# Exploring substitutions in a minibinder against a sulfocyanin-like protein

The target is the sulfocyanin-like C-terminal domain-containing protein from Alphaproteobacteria.

Target sequence: MRAFRLAFLLPLGSIALAATLSGSAMAASTVNVTLWDKGTNADMATNLGMNMGGSDMSKATMGVRAVPAAVKAGEVTFEVTNNSSETIHEMIVVPVHDAKSPLPYNEAENRVDEDAAGHLGEVSELDPGKAGALRLKLKPGKYLLFCNIPGHFANGMWTEVTVQ

Starting binder sequence: MEKIRITKTITVDGEEFTFTFVFPKNPPFEIPSGRIFEVKGKRYVFEAILKKDNSIEFELYPLD

The predicted pose of the binder on its target:
């Protein structure tokens, strides 16, 4: 239970604050996220990250699947499973301010610059088969879910979720 | 670029669970990260919250 759960106590003046909490309970959504790959012997693409120039996502050997890919604004819970048999993956959430601009990318580390991209939260490194959760309050907009293990974003390990 | 690695063991309903969280240092805002686990058919989230001063707060809540 969240700290601001509904309370229906008889008011002693300030109980009106409890009534304001009832609205937030009505805007809860769950997105089921699967982190997947095709195993360790496949060559990784280097240009399949968002707006990195590649467009043939069938060549990606890693990915993020989100179901549903559109949810209502408010509290969103991401339930994340690492479906890989052998590789650590993670899920970072950033806002998408301009769908045509690439994310700030650290070429030397071969990963997104998370701070410059506006990191909102994550499910940090999950071992194979493990699951995590991330609960965020999200305003309407587009958000990117991606794995930031070196090389994975550039290999296409991302997806977009719309919050409306 | 720098990472914080933290390992925490908790006990729920007599069973021990150990989790490792990996976070960026010096975040511009709070960063939550959670782990799902199950005890006797009930799912829980153990959440770590990295604060702007690099301290970490923990929270445990049922998922369902």
């Amino acid at each position: 239970m969240r700290a601001f759960r509904l309370a229906f106590l008889l008011p002693l003046g300030s109980i009106a604050l409890a009534a304001t909490l009832s609205g937030s309970a009505m805007a809860a959504s769950t997105v089921n996220v699967t982190l997947w790959d095709k195993g360790t012997n496949a060559d990784m693409a280097t240009n399949l990250g968002m707006n990195m120039g590649g467009s043939d996502m069938s060549k990606a050997t890693m990915g993020v699947r989100a179901v549903p890919a559109a949810v209502k604004a408010g509290e969103v819970t991401f339930e994340v499973t690492n479906n890989s048999s052998e590789t650590i993956h993670e899920m970072i959430v950033v806002p998408v301010h301009d769908a045509k601009s690439p994310l700030p990318y650290n070429e030397a580390e071969n990963r997104v610059d998370e701070d410059a991209a506006g990191h909102l939260g994550e499910v940090s490194e999950l071992d194979p088969g493990k699951a995590g959760a991330l609960r965020l309050k999200l305003k309407p907009g587009k958000y990117l879910l991606f794995c930031n293990i070196p090389g994975h974003f550039a290999n296409g390990m991302w997806t977009e979720v719309t919050v409306q | 670029m720098e990472k914080i690695r933290i390992t925490k063991t908790i006990t729920v309903d007599g069973e021990e669970f150990t989790f490792t969280f990996v976070f960026p240092k010096n975040p511009p805002f709070e960063i939550p990260s959670g782990r799902i686990f199950e005890v006797k058919g009930k799912r829980y989230v153990f959440e770590a919250i990295l604060k702007k001063d690099n301290s970490i707060e923990f929270e445990l809540y049922p998922l369902d």

All structures and binding changes here are computed by a model that evaluates predicted interfaces, and none is measured.

## Variant 1: F29S

Problem: What happens when Phe29, in a binder loop, becomes a small, polar serine?

Solution: Predicted affinity increases. Phe29 rests against the target's His119, whereas serine only grazes it. Less contact does not itself explain a gain, but the loop may settle more easily without a bulky ring. F29S is carried forward in the best design so far.

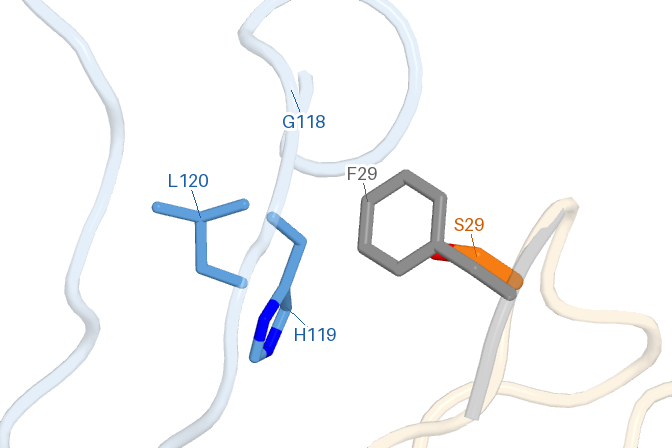
F29S, with the old side chain in gray, the new one in orange, and target residues Gly118, His119 and Leu120 in blue. These views use one predicted model apiece and draw its polar contacts as dashes; the text goes by what most predictions agree on, which may be fewer bonds.

## Variant 2: K3R

Problem: Does it matter whether lysine or arginine supplies the positive charge at position 3, in the binder's first strand?

Solution: Predicted binding is about the same. Arginine adds a salt bridge to the target's Glu114 but, like lysine, sits near the target's positive Arg111. The continuing repulsion may limit what the new bridge is worth. Lys3 stays.

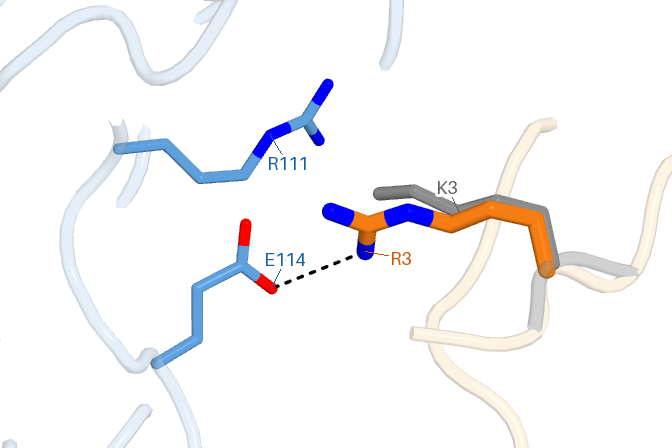
K3R beside target residues Arg111 and Glu114.

## Variant 3: G34R

Problem: Gly34 lies in the binder's third strand. What follows from giving it a long, charged arginine side chain?

Solution: Predicted affinity decreases sharply. Gly34 makes a backbone-to-backbone hydrogen bond with the target's Ala133, and with arginine the binder can no longer be placed reliably. The new contacts are therefore unknown, though backbones this close together may leave no space for a side chain. Glycine is retained.

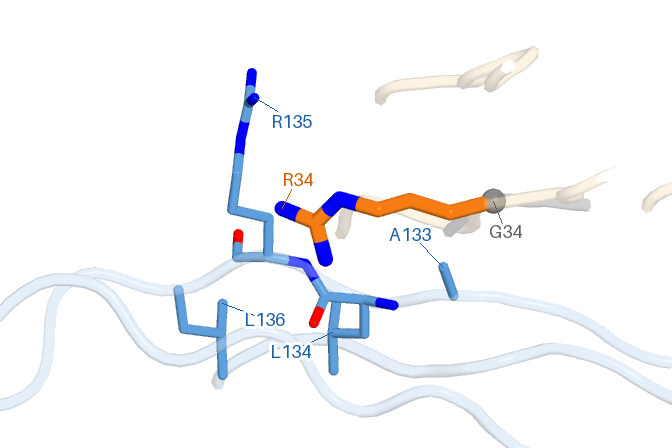
G34R laid onto the earlier design's pose, with target residues Ala133, Leu134, Arg135 and Leu136.

## Variant 4: M1I

Problem: How does the design respond when flexible Met1, at the binder's N-terminus, becomes a branched isoleucine?

Solution: The predicted effect is neutral. Met1 has a backbone hydrogen bond with the target's Glu109 and leans on its Arg111, while isoleucine simply lies against Glu109. This end of the chain seems able to exchange contacts at little cost. Met1 remains.

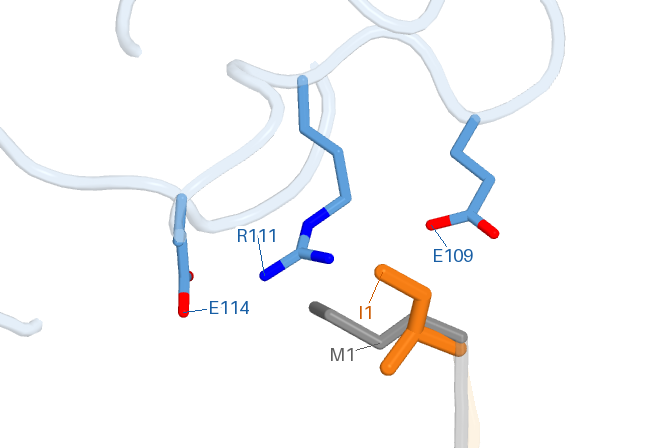
M1I near target residues Glu109, Arg111 and Glu114.

## Variant 5: L63F

Problem: Leu63 sits in the binder's C-terminal loop. What does a larger, aromatic phenylalanine do there?

Solution: Predicted binding is weaker. Leucine touches the target's Glu79, and phenylalanine reaches its Thr77 and Ala133 as well. The binder's Tyr61 also gains a hydrogen bond to the target's Arg135. These additions do not explain the loss, although a ring might shield charged Glu79 from water at some cost. Leucine is kept.

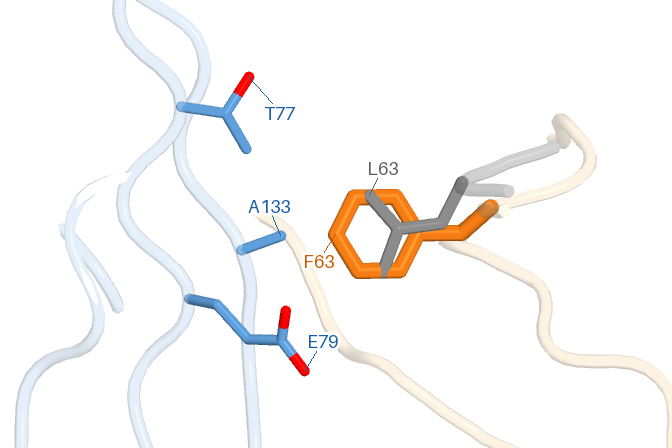
L63F with target residues Thr77, Glu79 and Ala133.

## Variant 6: V22L

Problem: What comes of lengthening Val22, in the binder's second strand, to leucine?

Solution: The predicted effect is negative. Both residues form a backbone hydrogen bond with the target's Ser124 and sit against its Glu125. Elsewhere, binder Arg5 loses its salt bridge to target Glu125, while binder Lys3 gains one to target Glu114 and binder Ile31 meets target Gly121. This mixed exchange offers no clear cause, and valine's greater preference for strands may contribute. Val22 stays.

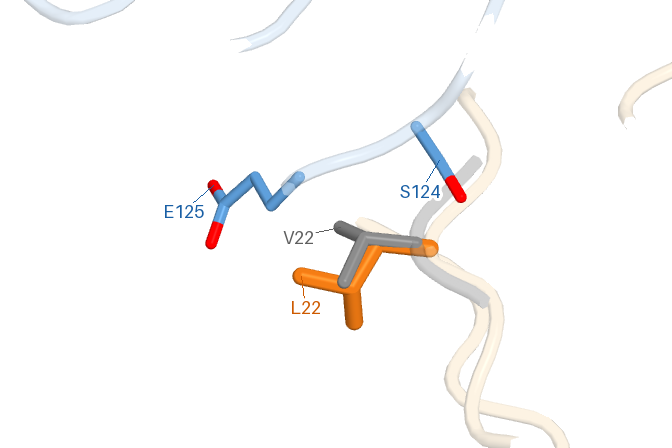
V22L alongside target residues Ser124 and Glu125.

## Variant 7: N26H

Problem: Asn26 belongs to a binder loop. How does histidine fare in its place?

Solution: Predicted affinity decreases. Asparagine only brushes the target's Asp115, and histidine has no lasting contact with the target. So faint a contact hardly accounts for the result. Asparagine readily adopts the backbone angles of turns, so it may be helping to shape the loop, and it is retained.

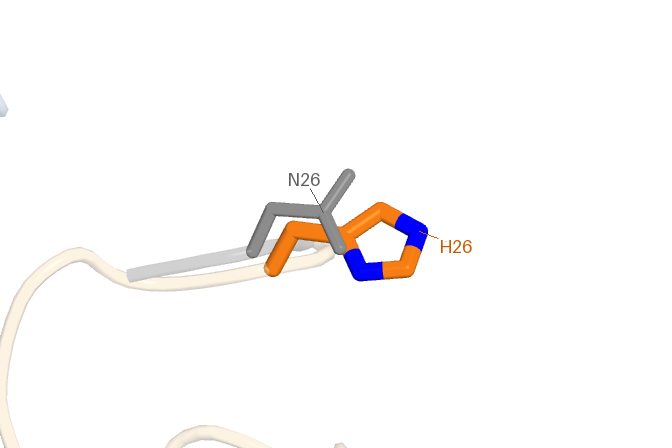
N26H, with no target residue close enough to be drawn.

## Variant 8: P32M

Problem: What happens if rigid Pro32, in the binder's third strand, gives way to flexible methionine?

Solution: Predicted binding becomes weaker. Proline nestles against the target's Gly121 and Leu134 and shares a backbone hydrogen bond with its Glu122. Methionine instead lies against the target's Arg135 and pairs with that backbone, and the binder shifts.

Binder Val22 leaves target Ser124 and Glu125 for Glu122, and binder Arg5 loses its salt bridge. New links from binder Thr20 to target Ser124 and from binder Lys3 to target Glu114 apparently fail to compensate. Proline probably helps hold the strand in alignment, and it stays.

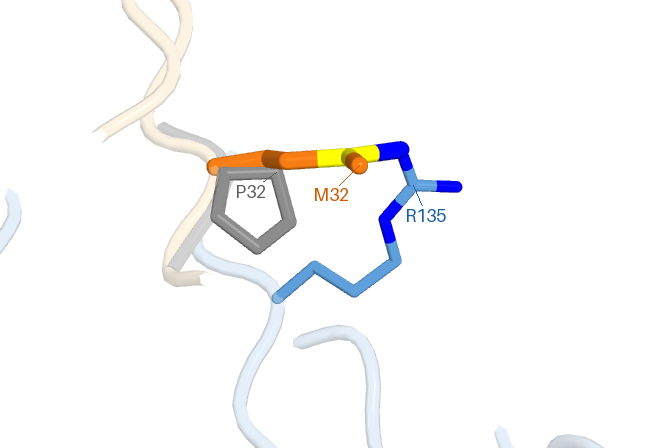
P32M with target residue Arg135, the old binder laid onto the new pose.

## Variant 9: R43K

Problem: Arg43 is in the binder's fourth strand. What is the effect of lysine, which has the same charge?

Solution: The predicted effect is strongly negative. Arg43 forms a salt bridge with the target's Glu79, whereas lysine finds no stable partner on the target. Charge alone appears insufficient: arginine reaches farther, and its flat guanidinium group is well shaped to meet a carboxylate. The best design so far keeps Arg43.

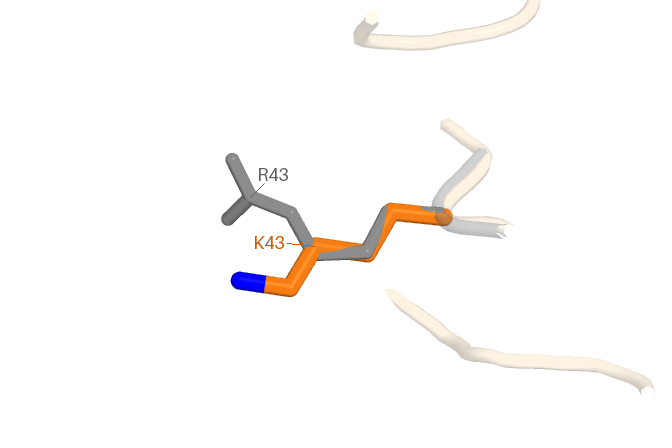
R43K, with the old binder laid onto the new pose and no target residue near enough to show.

## Variant 10: G34V

Problem: How does valine, compact, uncharged and common in strands, perform in place of the binder's Gly34?

Solution: Predicted binding is far weaker. Glycine pairs with the backbone of the target's Ala133, but the valine variant, like the arginine one, has no trustworthy placement. Since such different side chains give the same result, lack of room is a likelier cause than charge. Gly34 remains.

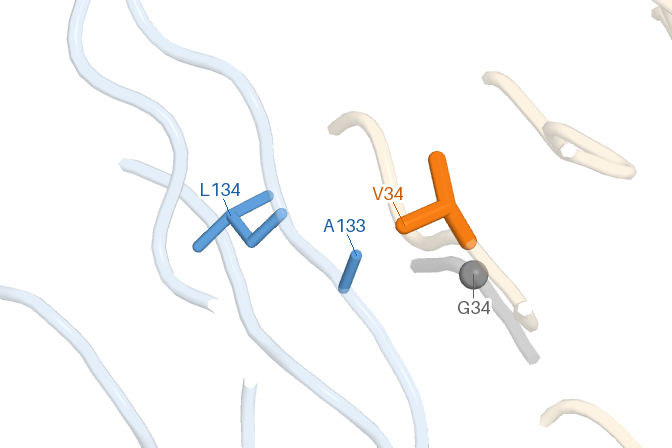
G34V with target residues Ala133 and Leu134.

## Variant 11: P28K

Problem: Pro28 precedes Ser29 in a binder loop. What does changing it to lysine do?

Solution: Predicted affinity increases. Proline and lysine both rest on the target's Asp115, so the contacts alone do not reveal why. A positive charge near that acidic residue may help even without a salt bridge, or removing proline may let the loop relax. P28K joins F29S in the best design so far.

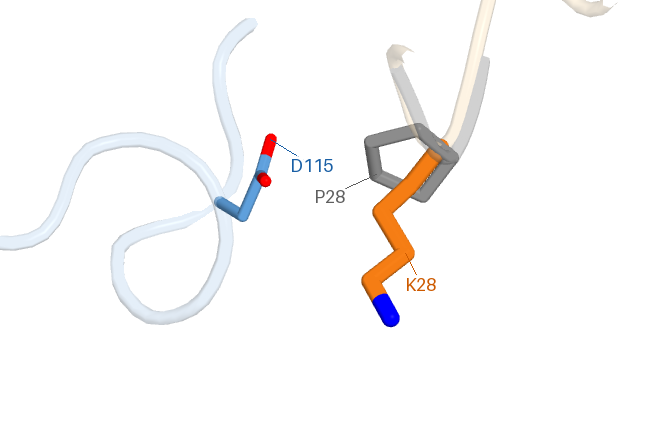
P28K next to target residue Asp115.

## Variant 12: A48L

Problem: What results from enlarging Ala48, in the binder's fourth strand, to leucine?

Solution: The predicted effect is positive. Neither residue keeps contact with the target, so the benefit is presumably indirect, perhaps through fuller packing within the binder or a steadier strand. Meanwhile, binder Met1 comes to lie on target Glu114, and binder Arg5 loses its salt bridge to target Glu125, suggesting that this bridge is dispensable. A48L is carried forward with F29S and P28K.

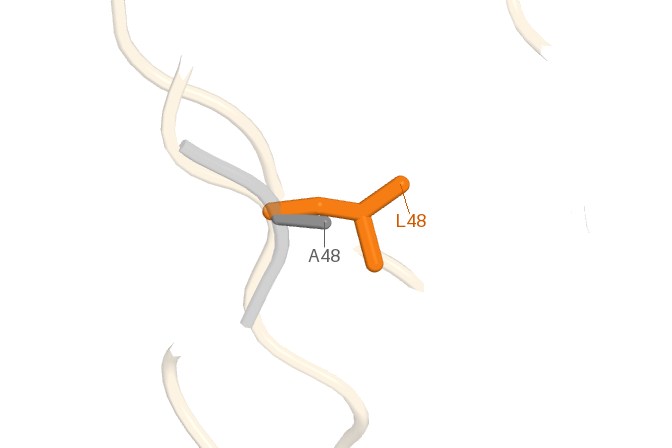
A48L, with no target residue within drawing distance.

## Variant 13: I36V

Problem: Ile36 lies in the binder's third strand. What happens when it is shortened to valine?

Solution: Predicted affinity is essentially unchanged. Valine preserves the backbone hydrogen bond to the target's Ala131 and the packing against its Ala131 and Gly132, but no longer reaches its Ala133. The backbone pairing and branched shape may count for more than the extra carbon. Ile36 is kept.

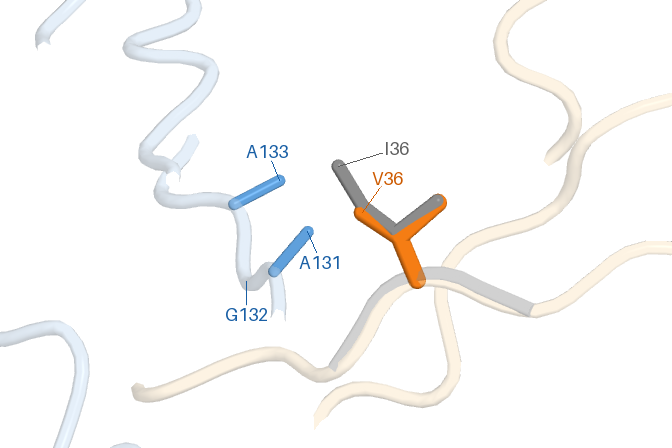
I36V with target residues Ala131, Gly132 and Ala133, the old binder laid onto the new pose.

## Variant 14: K28R

Problem: The binder's loop now carries Lys28. How does arginine compare?

Solution: The predicted effect is negligible. Arginine lies against the target's Asp115 just as lysine does. Unlike position 43, this site accepts either, which fits both a general benefit from positive charge and a benefit from removing proline. Lys28 stays.

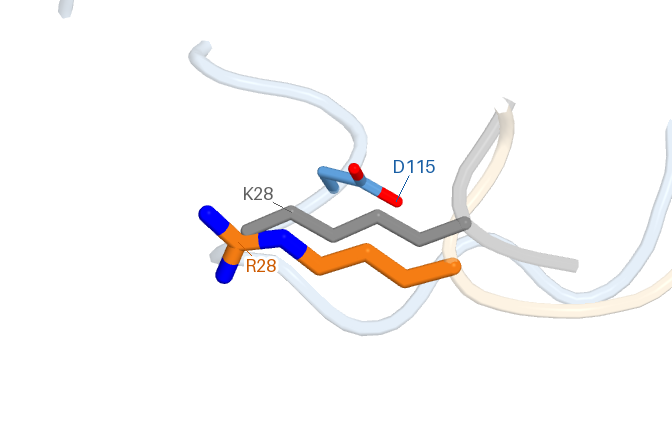
K28R beside target residue Asp115.

## Variant 15: S33R

Problem: What follows when small Ser33, in the binder's third strand, becomes arginine?

Solution: Predicted affinity decreases greatly. Serine tucks against the target's Glu122 and hydrogen-bonds to the target backbone at Glu122 and Ser124. With arginine, the binder's position is too uncertain to assign contacts. A short hydroxyl side chain probably fits where a long one cannot. Serine is retained.

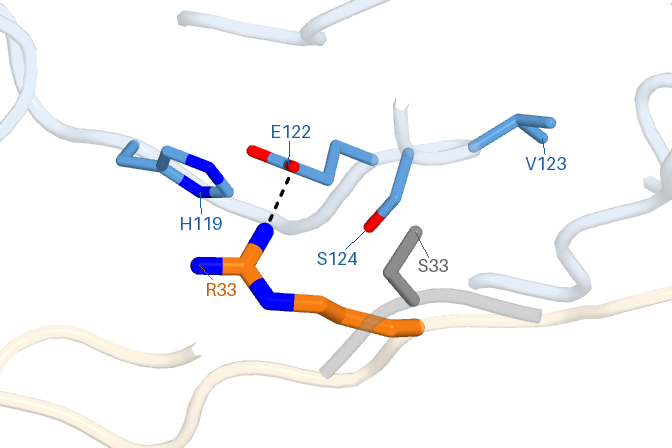
S33R with target residues His119, Glu122, Val123 and Ser124.

## Variant 16: K3R

Problem: With P28K+A48L now in the best design so far, what does arginine do in place of the binder's Lys3?

Solution: Predicted binding again holds level. As before, arginine gains a salt bridge to the target's Glu114 while staying near its like-charged Arg111. Binder Phe23 now meets target Glu122, but binder Met1 loses its contact with Glu114, so gains and losses may cancel. The substitution is not adopted.

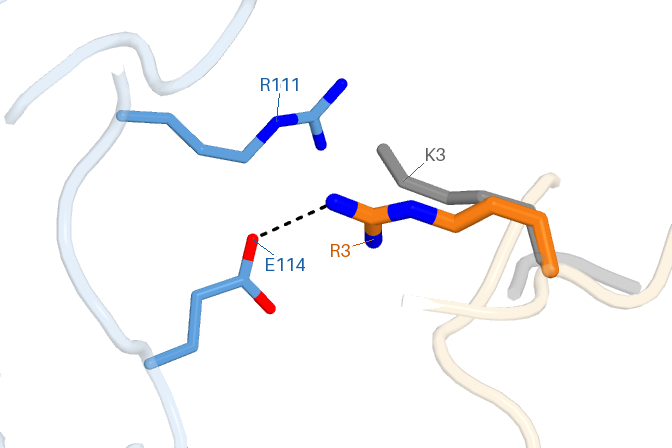
K3R with target residues Arg111 and Glu114, the old binder laid onto the new pose.

## Variant 17: M1Y

Problem: How does an aromatic tyrosine fare in place of the binder's N-terminal Met1?

Solution: There is little change in predicted affinity. Tyrosine keeps the backbone hydrogen bond with the target's Glu109 and rests on its Glu109 and Arg111 instead of Glu114. Binder Lys28 gains a backbone hydrogen bond with target Asp115, and binder Lys3 is no longer close to target Arg111. As with isoleucine, the terminus seems to have comparable alternative arrangements. Met1 stays.

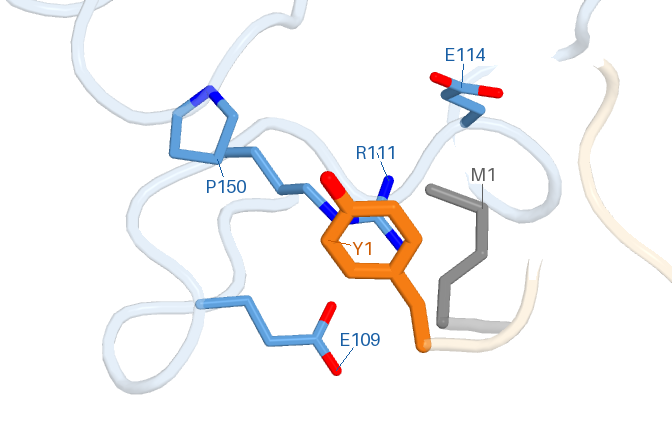
M1Y among target residues Glu109, Arg111, Glu114 and Pro150.

## Variant 18: F21M

Problem: Phe21 sits in the binder's second strand. What does exchanging it for methionine do?

Solution: The predicted effect is neutral. Either residue only skims the target's Ser124, and both are hydrophobic, so the ring seems to add little to the interface. Phe21 remains.

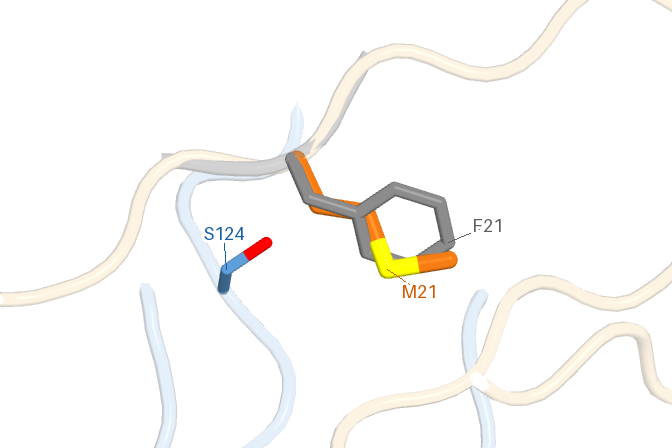
F21M near target residue Ser124.

## The resulting design

The overall best design carries P28K+F29S+A48L. Its predicted binding is far stronger than that of the starting binder, and its interface is modelled with confidence.

Final binder sequence: MEKIRITKTITVDGEEFTFTFVFPKNPKSEIPSGRIFEVKGKRYVFELILKKDNSIEFELYPLD

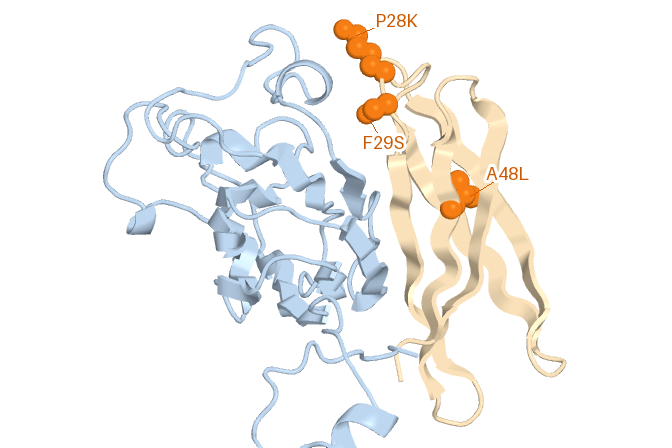
The whole final complex, with the target in pale blue, the binder in pale orange and the side chains that differ from the start as orange spheres.

## What this target wants from a binder

The predictions favor a binder whose third strand lies close to the target's backbone, with binder Pro32, Gly34 and Ile36 hydrogen-bonding to target Glu122, Ala133 and Ala131, respectively. Among the residues tried, they prefer rigid proline at 32, small polar serine at 33 and glycine at 34, while 36 accepts isoleucine or valine. They also favor arginine at binder position 43, where it reaches the target's Glu79, and valine over leucine at 22.

In the final model, binder Ile31 lies on target His119 and Glu122, binder Arg35 hydrogen-bonds to target Ser124 and Glu125, and binder Glu59 and Tyr61 engage target Arg135. No variant tests these positions.

Around this core, the predictions favor lysine or arginine at binder position 28, serine over phenylalanine at 29, and leucine over alanine at 48, away from the interface. Positions 1, 3 and 21 tolerate the substitutions tried. The changes to avoid most are added bulk at 33 or 34 and lysine at 43, followed by leucine at 22, histidine at 26, methionine at 32 and phenylalanine at 63. Preserving the close fit of the third strand appears to matter more for predicted affinity than collecting extra contacts at the edges.